The starting design is a nanobody directed at a DUF3861 domain-containing protein from Crenobacter luteus, and modelling finds no dependable way for it to sit on that target. Every structure and outcome here is computed, and none comes from measurement.

Starting design: QVQLVESGGGLVQAGGSLRLSCAASRSDLIIDTMGWYRQAPGKQRELVADILYSGITDYADSVKGRFTIARDNAKNTAYLQMNSLKPEDTAVYYCNADPLTLFSGPLWGQGTQVTVSS

Target: MQGHQYRITVAPLGADGLPHGEALAFDAPCHDDMLAVAARLKTAALFDDDTTTRLAVGLKLFGEVLIEQRAHPLFAPLAGGAFADFMRGLKTAARTASND

Here is the predicted structure of the unmutated complex.
């Protein structure tokens, strides 16, 4: 695979907002520059920055799994169904907002 | 990052057949929609046929029953079988693809001339 590689860390936070407990860490490939995707999606201003950041990262992580496993019976219907519909809608909304 | 490689086309007599192919340069991603538009001299570009990753197809009324679109998802390649060609099918045919990515726009091929002689 050609593209980008990221290390993702999910670090639980305590009530004081500081890391608490053991983190989950893993490496994730991505066809896109995930940081640039998040930044560009924020300029479309469809949602607030925190929501947009979670959306961008979540979409890229899930989307890469979907691409890798697209023949698997659990994922095959999504590639041509609801996930594709969602991505198409999001692309349209983001392009319309950015072009204005 | 993703390019479309077109092939097929040419000159054919009316009633003949041609097969166009369009392959994305990468097979490790999903192309949601693939299809063809055509543009005849002096006319606007119009949809001929498209096919979703799911296999759902759509055809222009003028080609229904004569053209068949198909795709090989493993190769990200689409094929347009054009049967019973008529002189009014003469046009430049453009492959179009929309990758399932957030900020890649639709991709267009360079176009393939199809000429149907009487």
């Amino acid at each position: 695979m050609q593209g980008h590689q990221y290390r993702i860390t999910v670090a639980p936070l305590g009530a004081d907002g500081l890391p608490h407990g053991e983190a989950l860490a893993f490496d994730a490939p991505c066809h896109d520059d995930m940081l640039a995707v998040a930044a560009r999606l924020k300029t479309a201003a469809l949602f607030d920055d925190d929501t947009t950041t979670r959306l961008a990262v979540g979409l890229k992580l899930f989307g890469e799994v979907l691409i890798e496993q697209r023949a698997h019976p659990l994922f095959a219907p999504l590639a041509g169904g609801a996930f594709a519909d969602f991505m198409r809608g999001l692309k349209t909304a983001a392009r319309t907002a950015s072009n204005d | 990052q993703v390019q479309l490689v077109e092939s097929g086309g040419g000159l054919v007599q009316a009633g003949g057949s041609l097969r166009l192919s369009c392959a994305a340069s990468r097979s490790d991603l999903i192309i949601d929609t693939m299809g063809w538009y055509r543009q005849a001299p002096g006319k606007q570009r119009e949809l001929v046929a498209d096919i979703l990753y799911s296999g759902i197809t759509d055809y222009a009324d003028s080609v229904k029953g004569r053209f068949t679109i198909a795709r090989d998802n493993a190769k990200n390649t689409a094929y347009l079988q054009m049967n019973s060609l008529k002189p009014e099918d003469t046009a430049v045919y453009y492959c179009n693809a929309d990758p399932l990515t957030l900020f890649s726009g639709p991709l267009w091929g360079q176009g393939t001339q199809v000429t149907v002689s009487s």

Residues are numbered sequentially along each chain, not by an antibody scheme. Mutations are always made in the binder, on the best design so far, called the template.

Q: If R26Y and L29F were made, would binding suffer?

A: No, it is predicted to hold about steady. Both mutations put aromatic rings into CDR1, but the binder still has no settled position. The template stays.

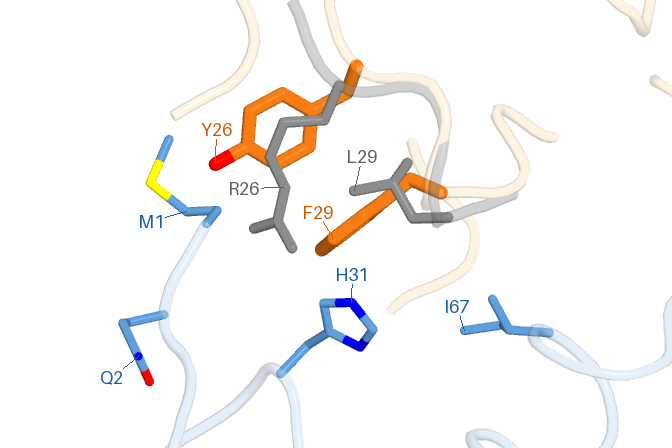
R26Y and L29F near target M1, Q2, H31 and I67, with old side chains gray, new ones orange and target residues blue. These views use one predicted model apiece and draw its polar contacts as dashes; the description keeps to bonds found in a majority of the models.

Q: I need a binder at least as good as the template. Does I30Y with S104A clear that bar?

A: No, its predicted binding falls short. CDR1 gains bulk and CDR3 loses a hydroxyl, but without a reliable pose, contacts cannot explain the loss.

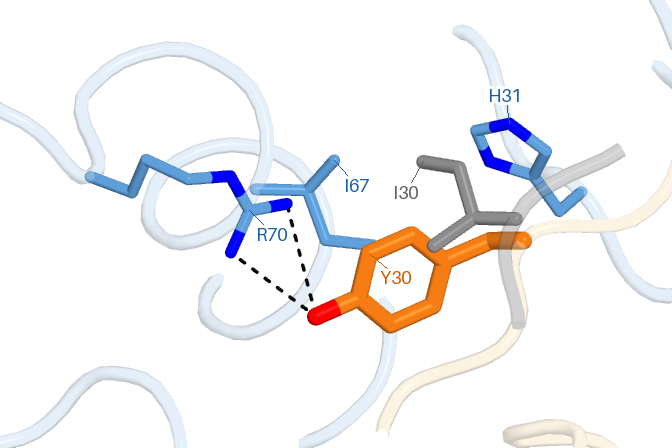
I30Y near target H31, I67 and R70, with the old binder laid onto the new pose.

Q: What is the net effect of D28G with Y53M?

A: A predicted loss in binding. CDR1 gives up a charge and CDR2 a ring, while placement stays too uncertain to show which matters.

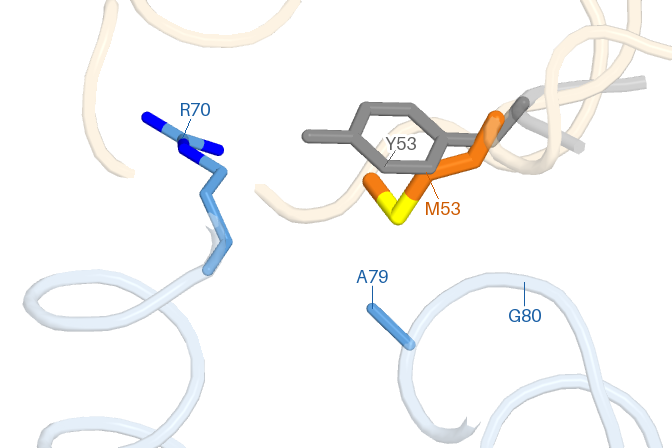
Y53M near target R70, A79 and G80.

Q: Is this binder improved by L52Y and L102R?

A: It appears so, by a large predicted margin, and this becomes the template. The binder now has a credible pose: Y52 in CDR2 rests against target R88, and R102 in CDR3 makes a backbone hydrogen bond with target K91. Replacing a greasy leucine with arginine may favor one placement of the loop, though this design cannot separate the mutations.

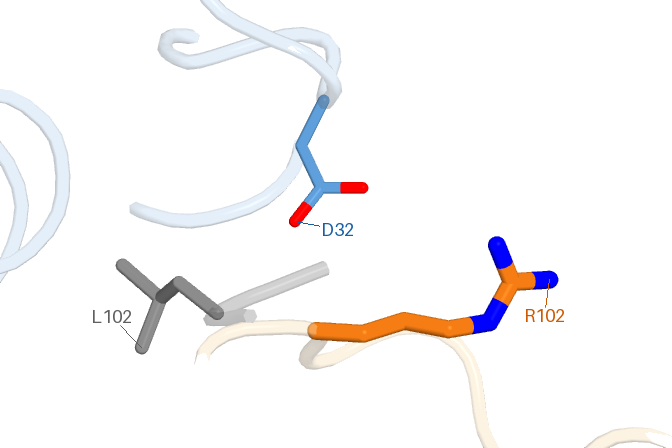
L102R near target D32, with the old binder laid onto the new pose.

Q: If L100G and S104V were made, would binding suffer?

A: Yes, predicted binding drops sharply, and the pose becomes unreliable. In the template, L100 nestles against target F83, A84 and M87 and has a backbone hydrogen bond with K91, whereas S104 only grazes target D32 and R40. Stripping leucine from that hydrophobic patch is the likelier cause.

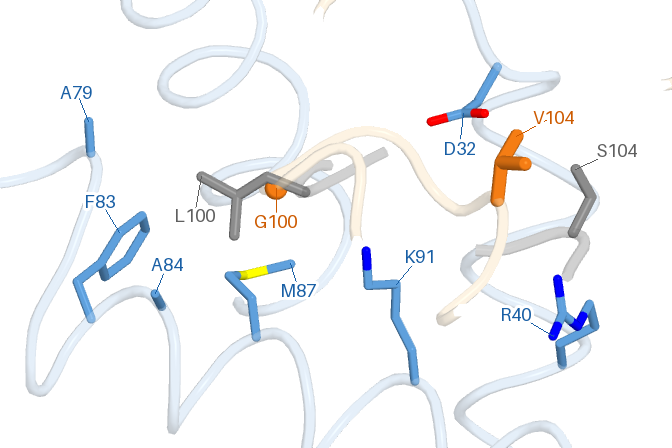
L100G and S104V with target D32, R40, F83, A84, M87 and K91.

Q: Does a design with D28E and T101A at least equal the template?

A: Yes, it roughly matches it in predicted binding, without replacing it. E28 keeps the backbone hydrogen bond with target R70. A101 keeps the one with target K60, still lies against G63 and adds I67. Backbone bonds can survive a change of side chain, which may explain the tolerance.

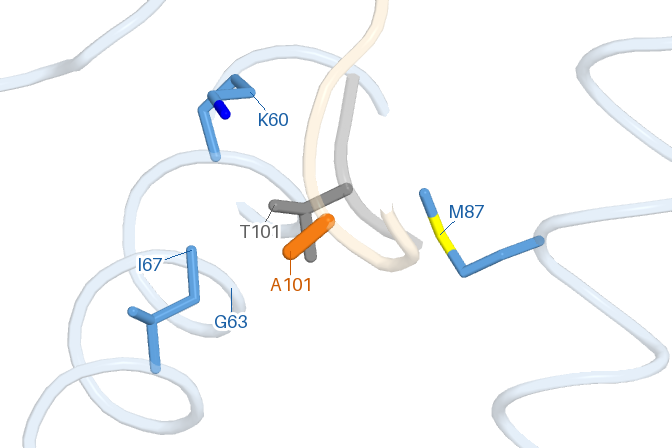
T101A with target K60, G63, I67 and M87.

Q: What is the net effect of I30Y with F103Y?

A: A large predicted loss in binding, with no trustworthy pose. The template's I30 touches target L66 and R70, and its F103 fills a pocket lined by target V37, L41, K60, M87, L90 and K91. Burying a hydroxyl in that largely nonpolar space is plausibly costly, though bulk at position 30 may also hurt.

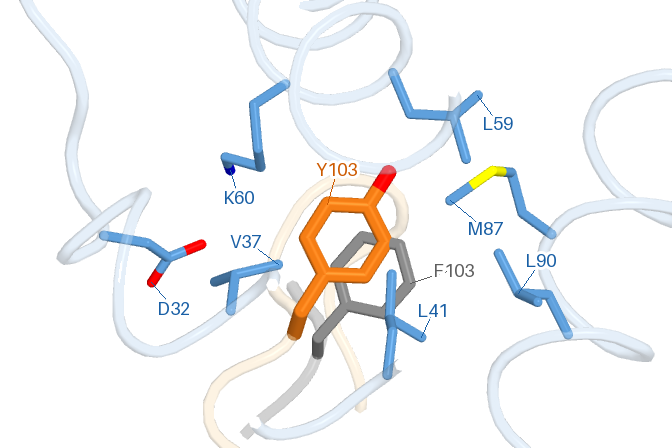
F103Y with target V37, L41, L59, K60, M87 and L90.

Q: Is this binder improved by D32K and L100I?

A: It appears not; predicted binding worsens greatly and the pose is lost. Binder D32 forms a salt bridge with target R88, so lysine would bring like charges together. Isoleucine branches nearer the backbone than leucine and may also fit the target's F83 patch poorly.

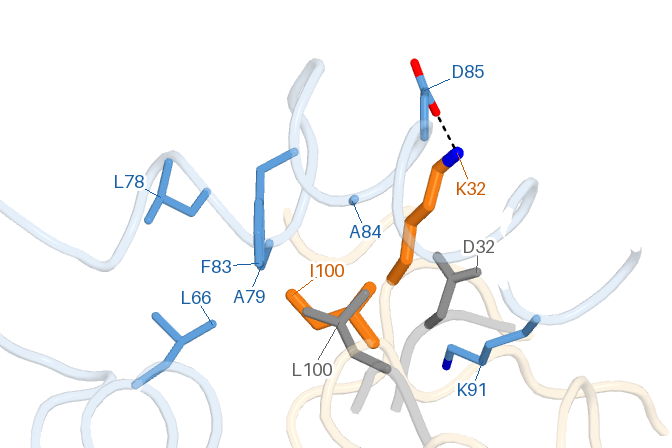
L100I and D32K with target A79, F83, A84, D85 and K91.

Q: If Y52D and D98W were made, would binding suffer?

A: Yes, it is expected to. D52 hardly reaches target R88, which tyrosine leans on. W98 trades salt bridges with target K91 and R95 for packing against K91, and binder R102 loses its backbone bond there. Either mutation could be responsible.

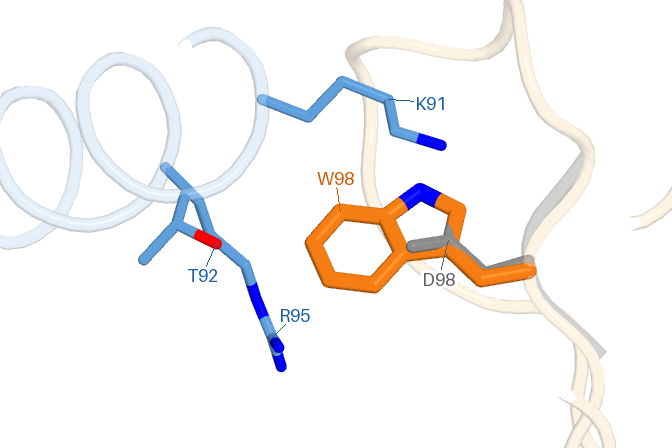
D98W with target K91, T92 and R95.

Q: I need to match the template or beat it. Does D28N with Y52L clear that bar?

A: Yes, it surpasses it in predicted binding and becomes the template. N28 keeps the backbone bond with target R70, and the restored L52 still lies against target R88. Binder L29 gains contact with target H31 as binder R26 loses its hydrogen bond there. These shifts do not clearly explain the gain, but Y52 proves dispensable, pointing to R102 as the source of the earlier jump.

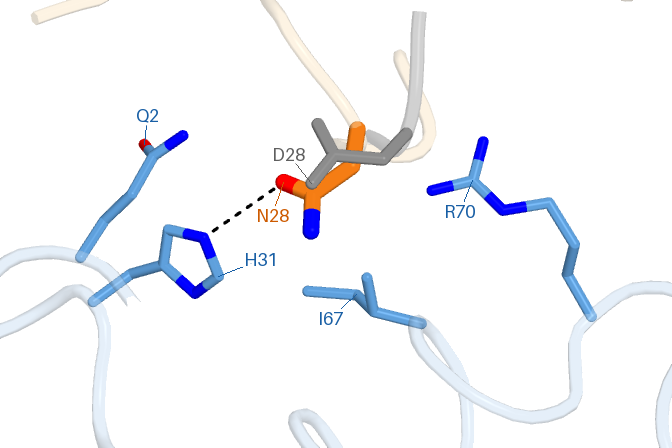
D28N with target Q2, H31, I67 and R70.

Q: What is the net effect of L52I with D98K?

A: Essentially none on predicted binding, so the template stays. I52 preserves the packing against target R88. K98 gives up the salt bridges with target K91 and R95 and finds no steady partner, suggesting that those bridges contribute little.

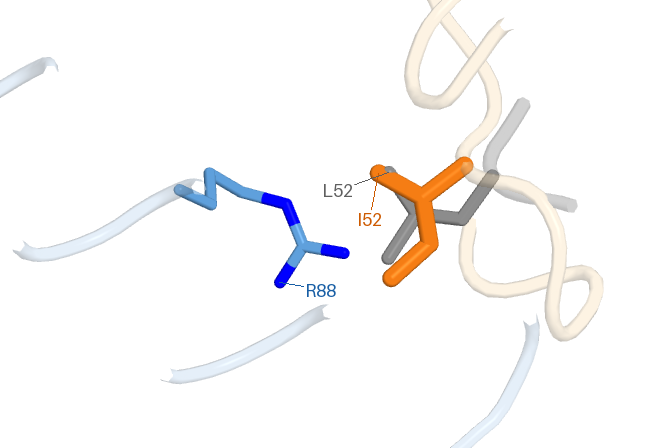
L52I beside target R88.

Q: Is this binder improved by D32W and F103Y?

A: It appears not; computed binding is far worse, and placement becomes uncertain. Tryptophan cannot form the salt bridge with target R88, and tyrosine again brings a hydroxyl to the position that fills the nonpolar pocket. Both may contribute.

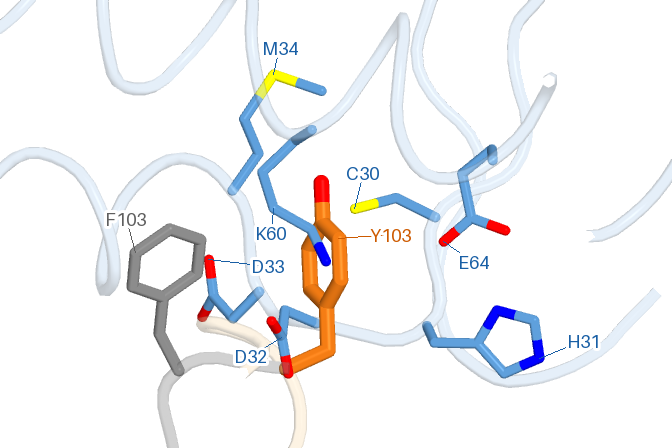
F103Y near target H31, D32, K60 and E64, with the variant laid onto the template's pose.

Q: If S54Q and L100N were made, would binding suffer?

A: Yes, severely in the prediction, with no clear pose remaining. S54 sits against target G80, where glutamine may be crowded. Asparagine is near leucine in size but polar, probably a poor match for target A79, F83, A84 and M87.

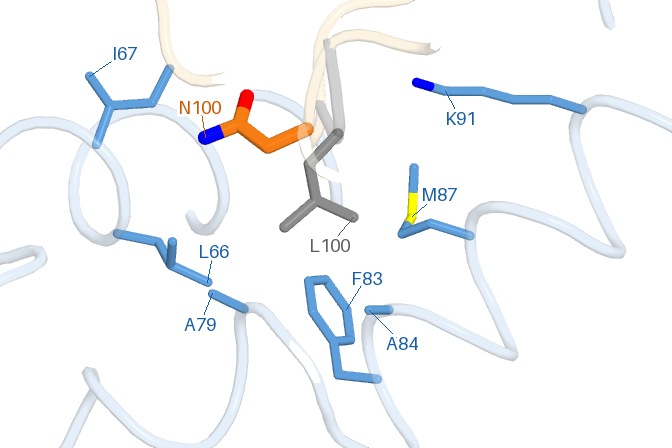
L100N with target A79, F83, A84, M87 and K91.

Q: Does a design with Y53V and L100Y at least equal the template?

A: No, its predicted binding falls far short. V53 still touches target A79. Y100 covers leucine's patch and adds target L66, but loses the backbone bond with target K91. The larger ring may displace the loop: touching more residues need not mean fitting better.

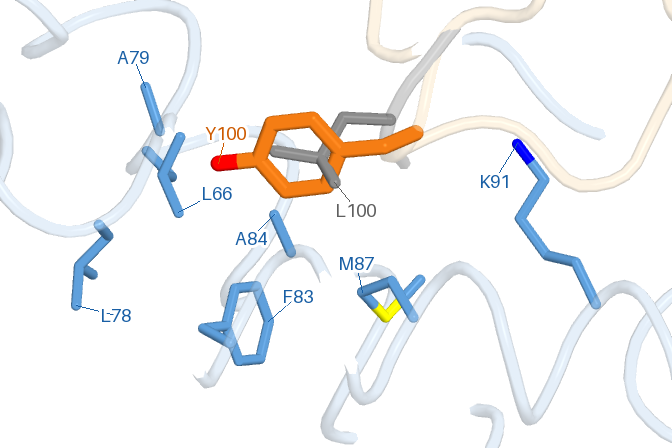
L100Y with target L66, A79, F83, A84, M87 and K91.

Q: What is the net effect of R102D with F103Q?

A: A heavy predicted loss in binding, and the pose dissolves. The charge reverses at position 102, whose backbone bond engages target K91, and a polar amide replaces the ring in the hydrophobic pocket. Either could unseat CDR3.

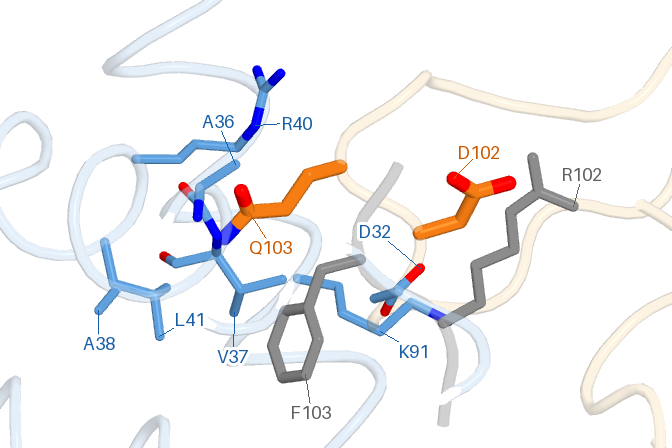
F103Q and R102D near target D32, V37, R40, L41 and K91, with the variant laid onto the template's pose.

Q: Is this binder improved by N28D and S104R?

A: It appears not; predicted binding hardly changes, and the template stays. D28 only brushes target I67 and R70, and binder F103 loses its backbone bond with target D32. New backbone bonds from R104 and R102 to target R95 may compensate.

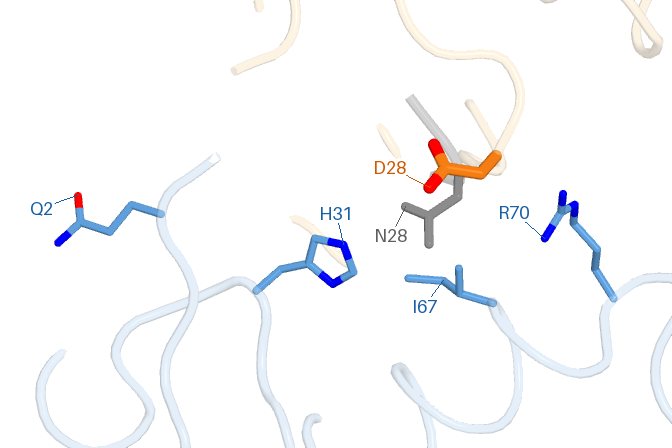
N28D with target Q2, H31, I67 and R70.

Q: If I30D and F103V were made, would binding suffer?

A: Yes, modelled binding weakens. D30 gains a salt bridge with target R70 but gives up isoleucine's packing against L66. V103 reaches only target V37 and L41, losing L59, K60, M87, L90 and K91 and the backbone bond with target D32. Valine is probably too short for the pocket.

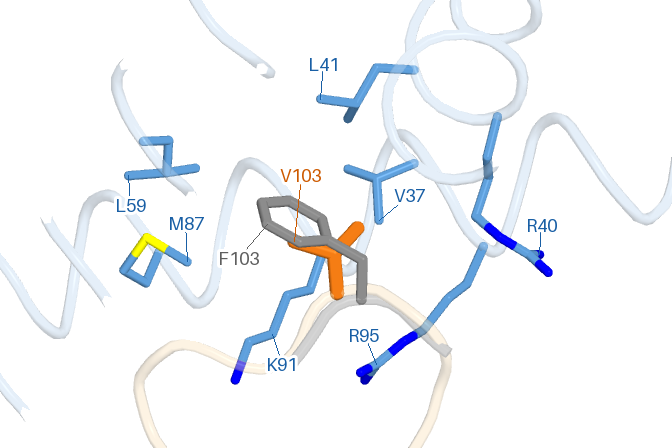
F103V with target V37, L41, L59, M87 and K91.

Q: I need a binder at least as good as the template. Does F103L clear that bar?

A: Yes, it surpasses it in predicted binding and becomes the template, and here a single mutation earns the credit. L103 keeps the backbone bond with target D32 and contacts with V37, L59, K60, M87 and K91, while releasing L41 and L90. Elsewhere, binder L29 gains target I67 and binder I30 gains target A79. Leucine seems long enough to fill the pocket yet compact enough to let CDR1 settle.

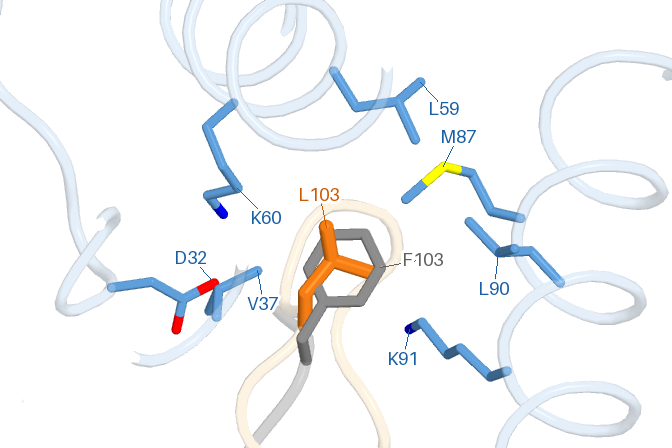
F103L with target D32, V37, L59, K60, M87, L90 and K91.

Q: What is the net effect of N28F with D32E?

A: A predicted loss in binding. F28 keeps the backbone bond with target R70 and adds packing against I67 and R70. E32 keeps the salt bridge with target R88 and also presses against it and A84. These contacts do not explain the decline.

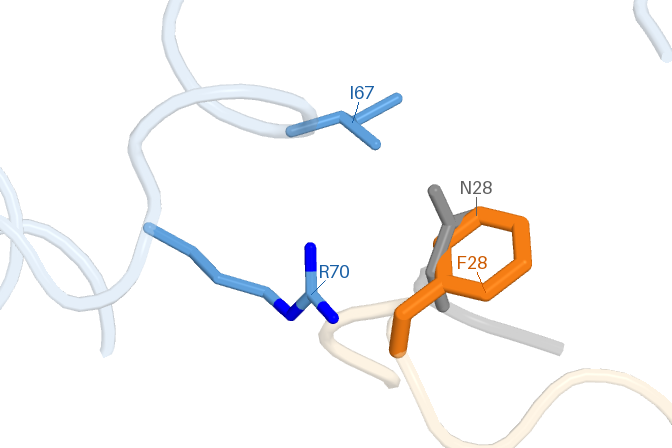
N28F with target I67 and R70.

The best design overall carries D28N, L102R and F103L. It is predicted to bind far better than the start, with moderate confidence in the modelled interface.

Final design: QVQLVESGGGLVQAGGSLRLSCAASRSNLIIDTMGWYRQAPGKQRELVADILYSGITDYADSVKGRFTIARDNAKNTAYLQMNSLKPEDTAVYYCNADPLTRLSGPLWGQGTQVTVSS

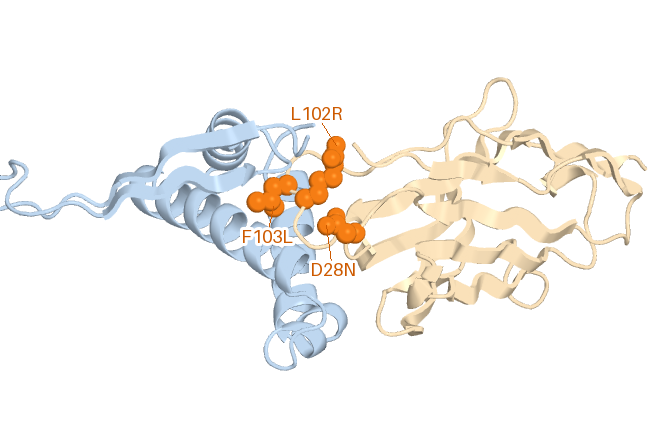
The final complex, with the target pale blue, the binder pale orange and the D28N, L102R and F103L side chains as orange spheres.

The predictions favor a binder whose CDR3 lays hydrophobic side chains against the target's helices: leucine at 100 on the patch around target F83, A84 and M87, and leucine at 103 in the pocket by target V37, L59 and M87. Backbone hydrogen bonds with target D32, K60 and K91 secure the loop, and arginine at 102 seems to help establish the pose.

Around this core, they favor binder D32 opposite target R88, N28 and I30 beside target R70, and a hydrophobic side chain at 52 against target R88. Binder positions 98, 101 and 104 tolerate some change. Although the evidence comes from paired mutations, the predictions argue against replacing binder D32 or L100, putting an acid at 52 or 102, or giving position 103 a polar group or a side chain as short as valine.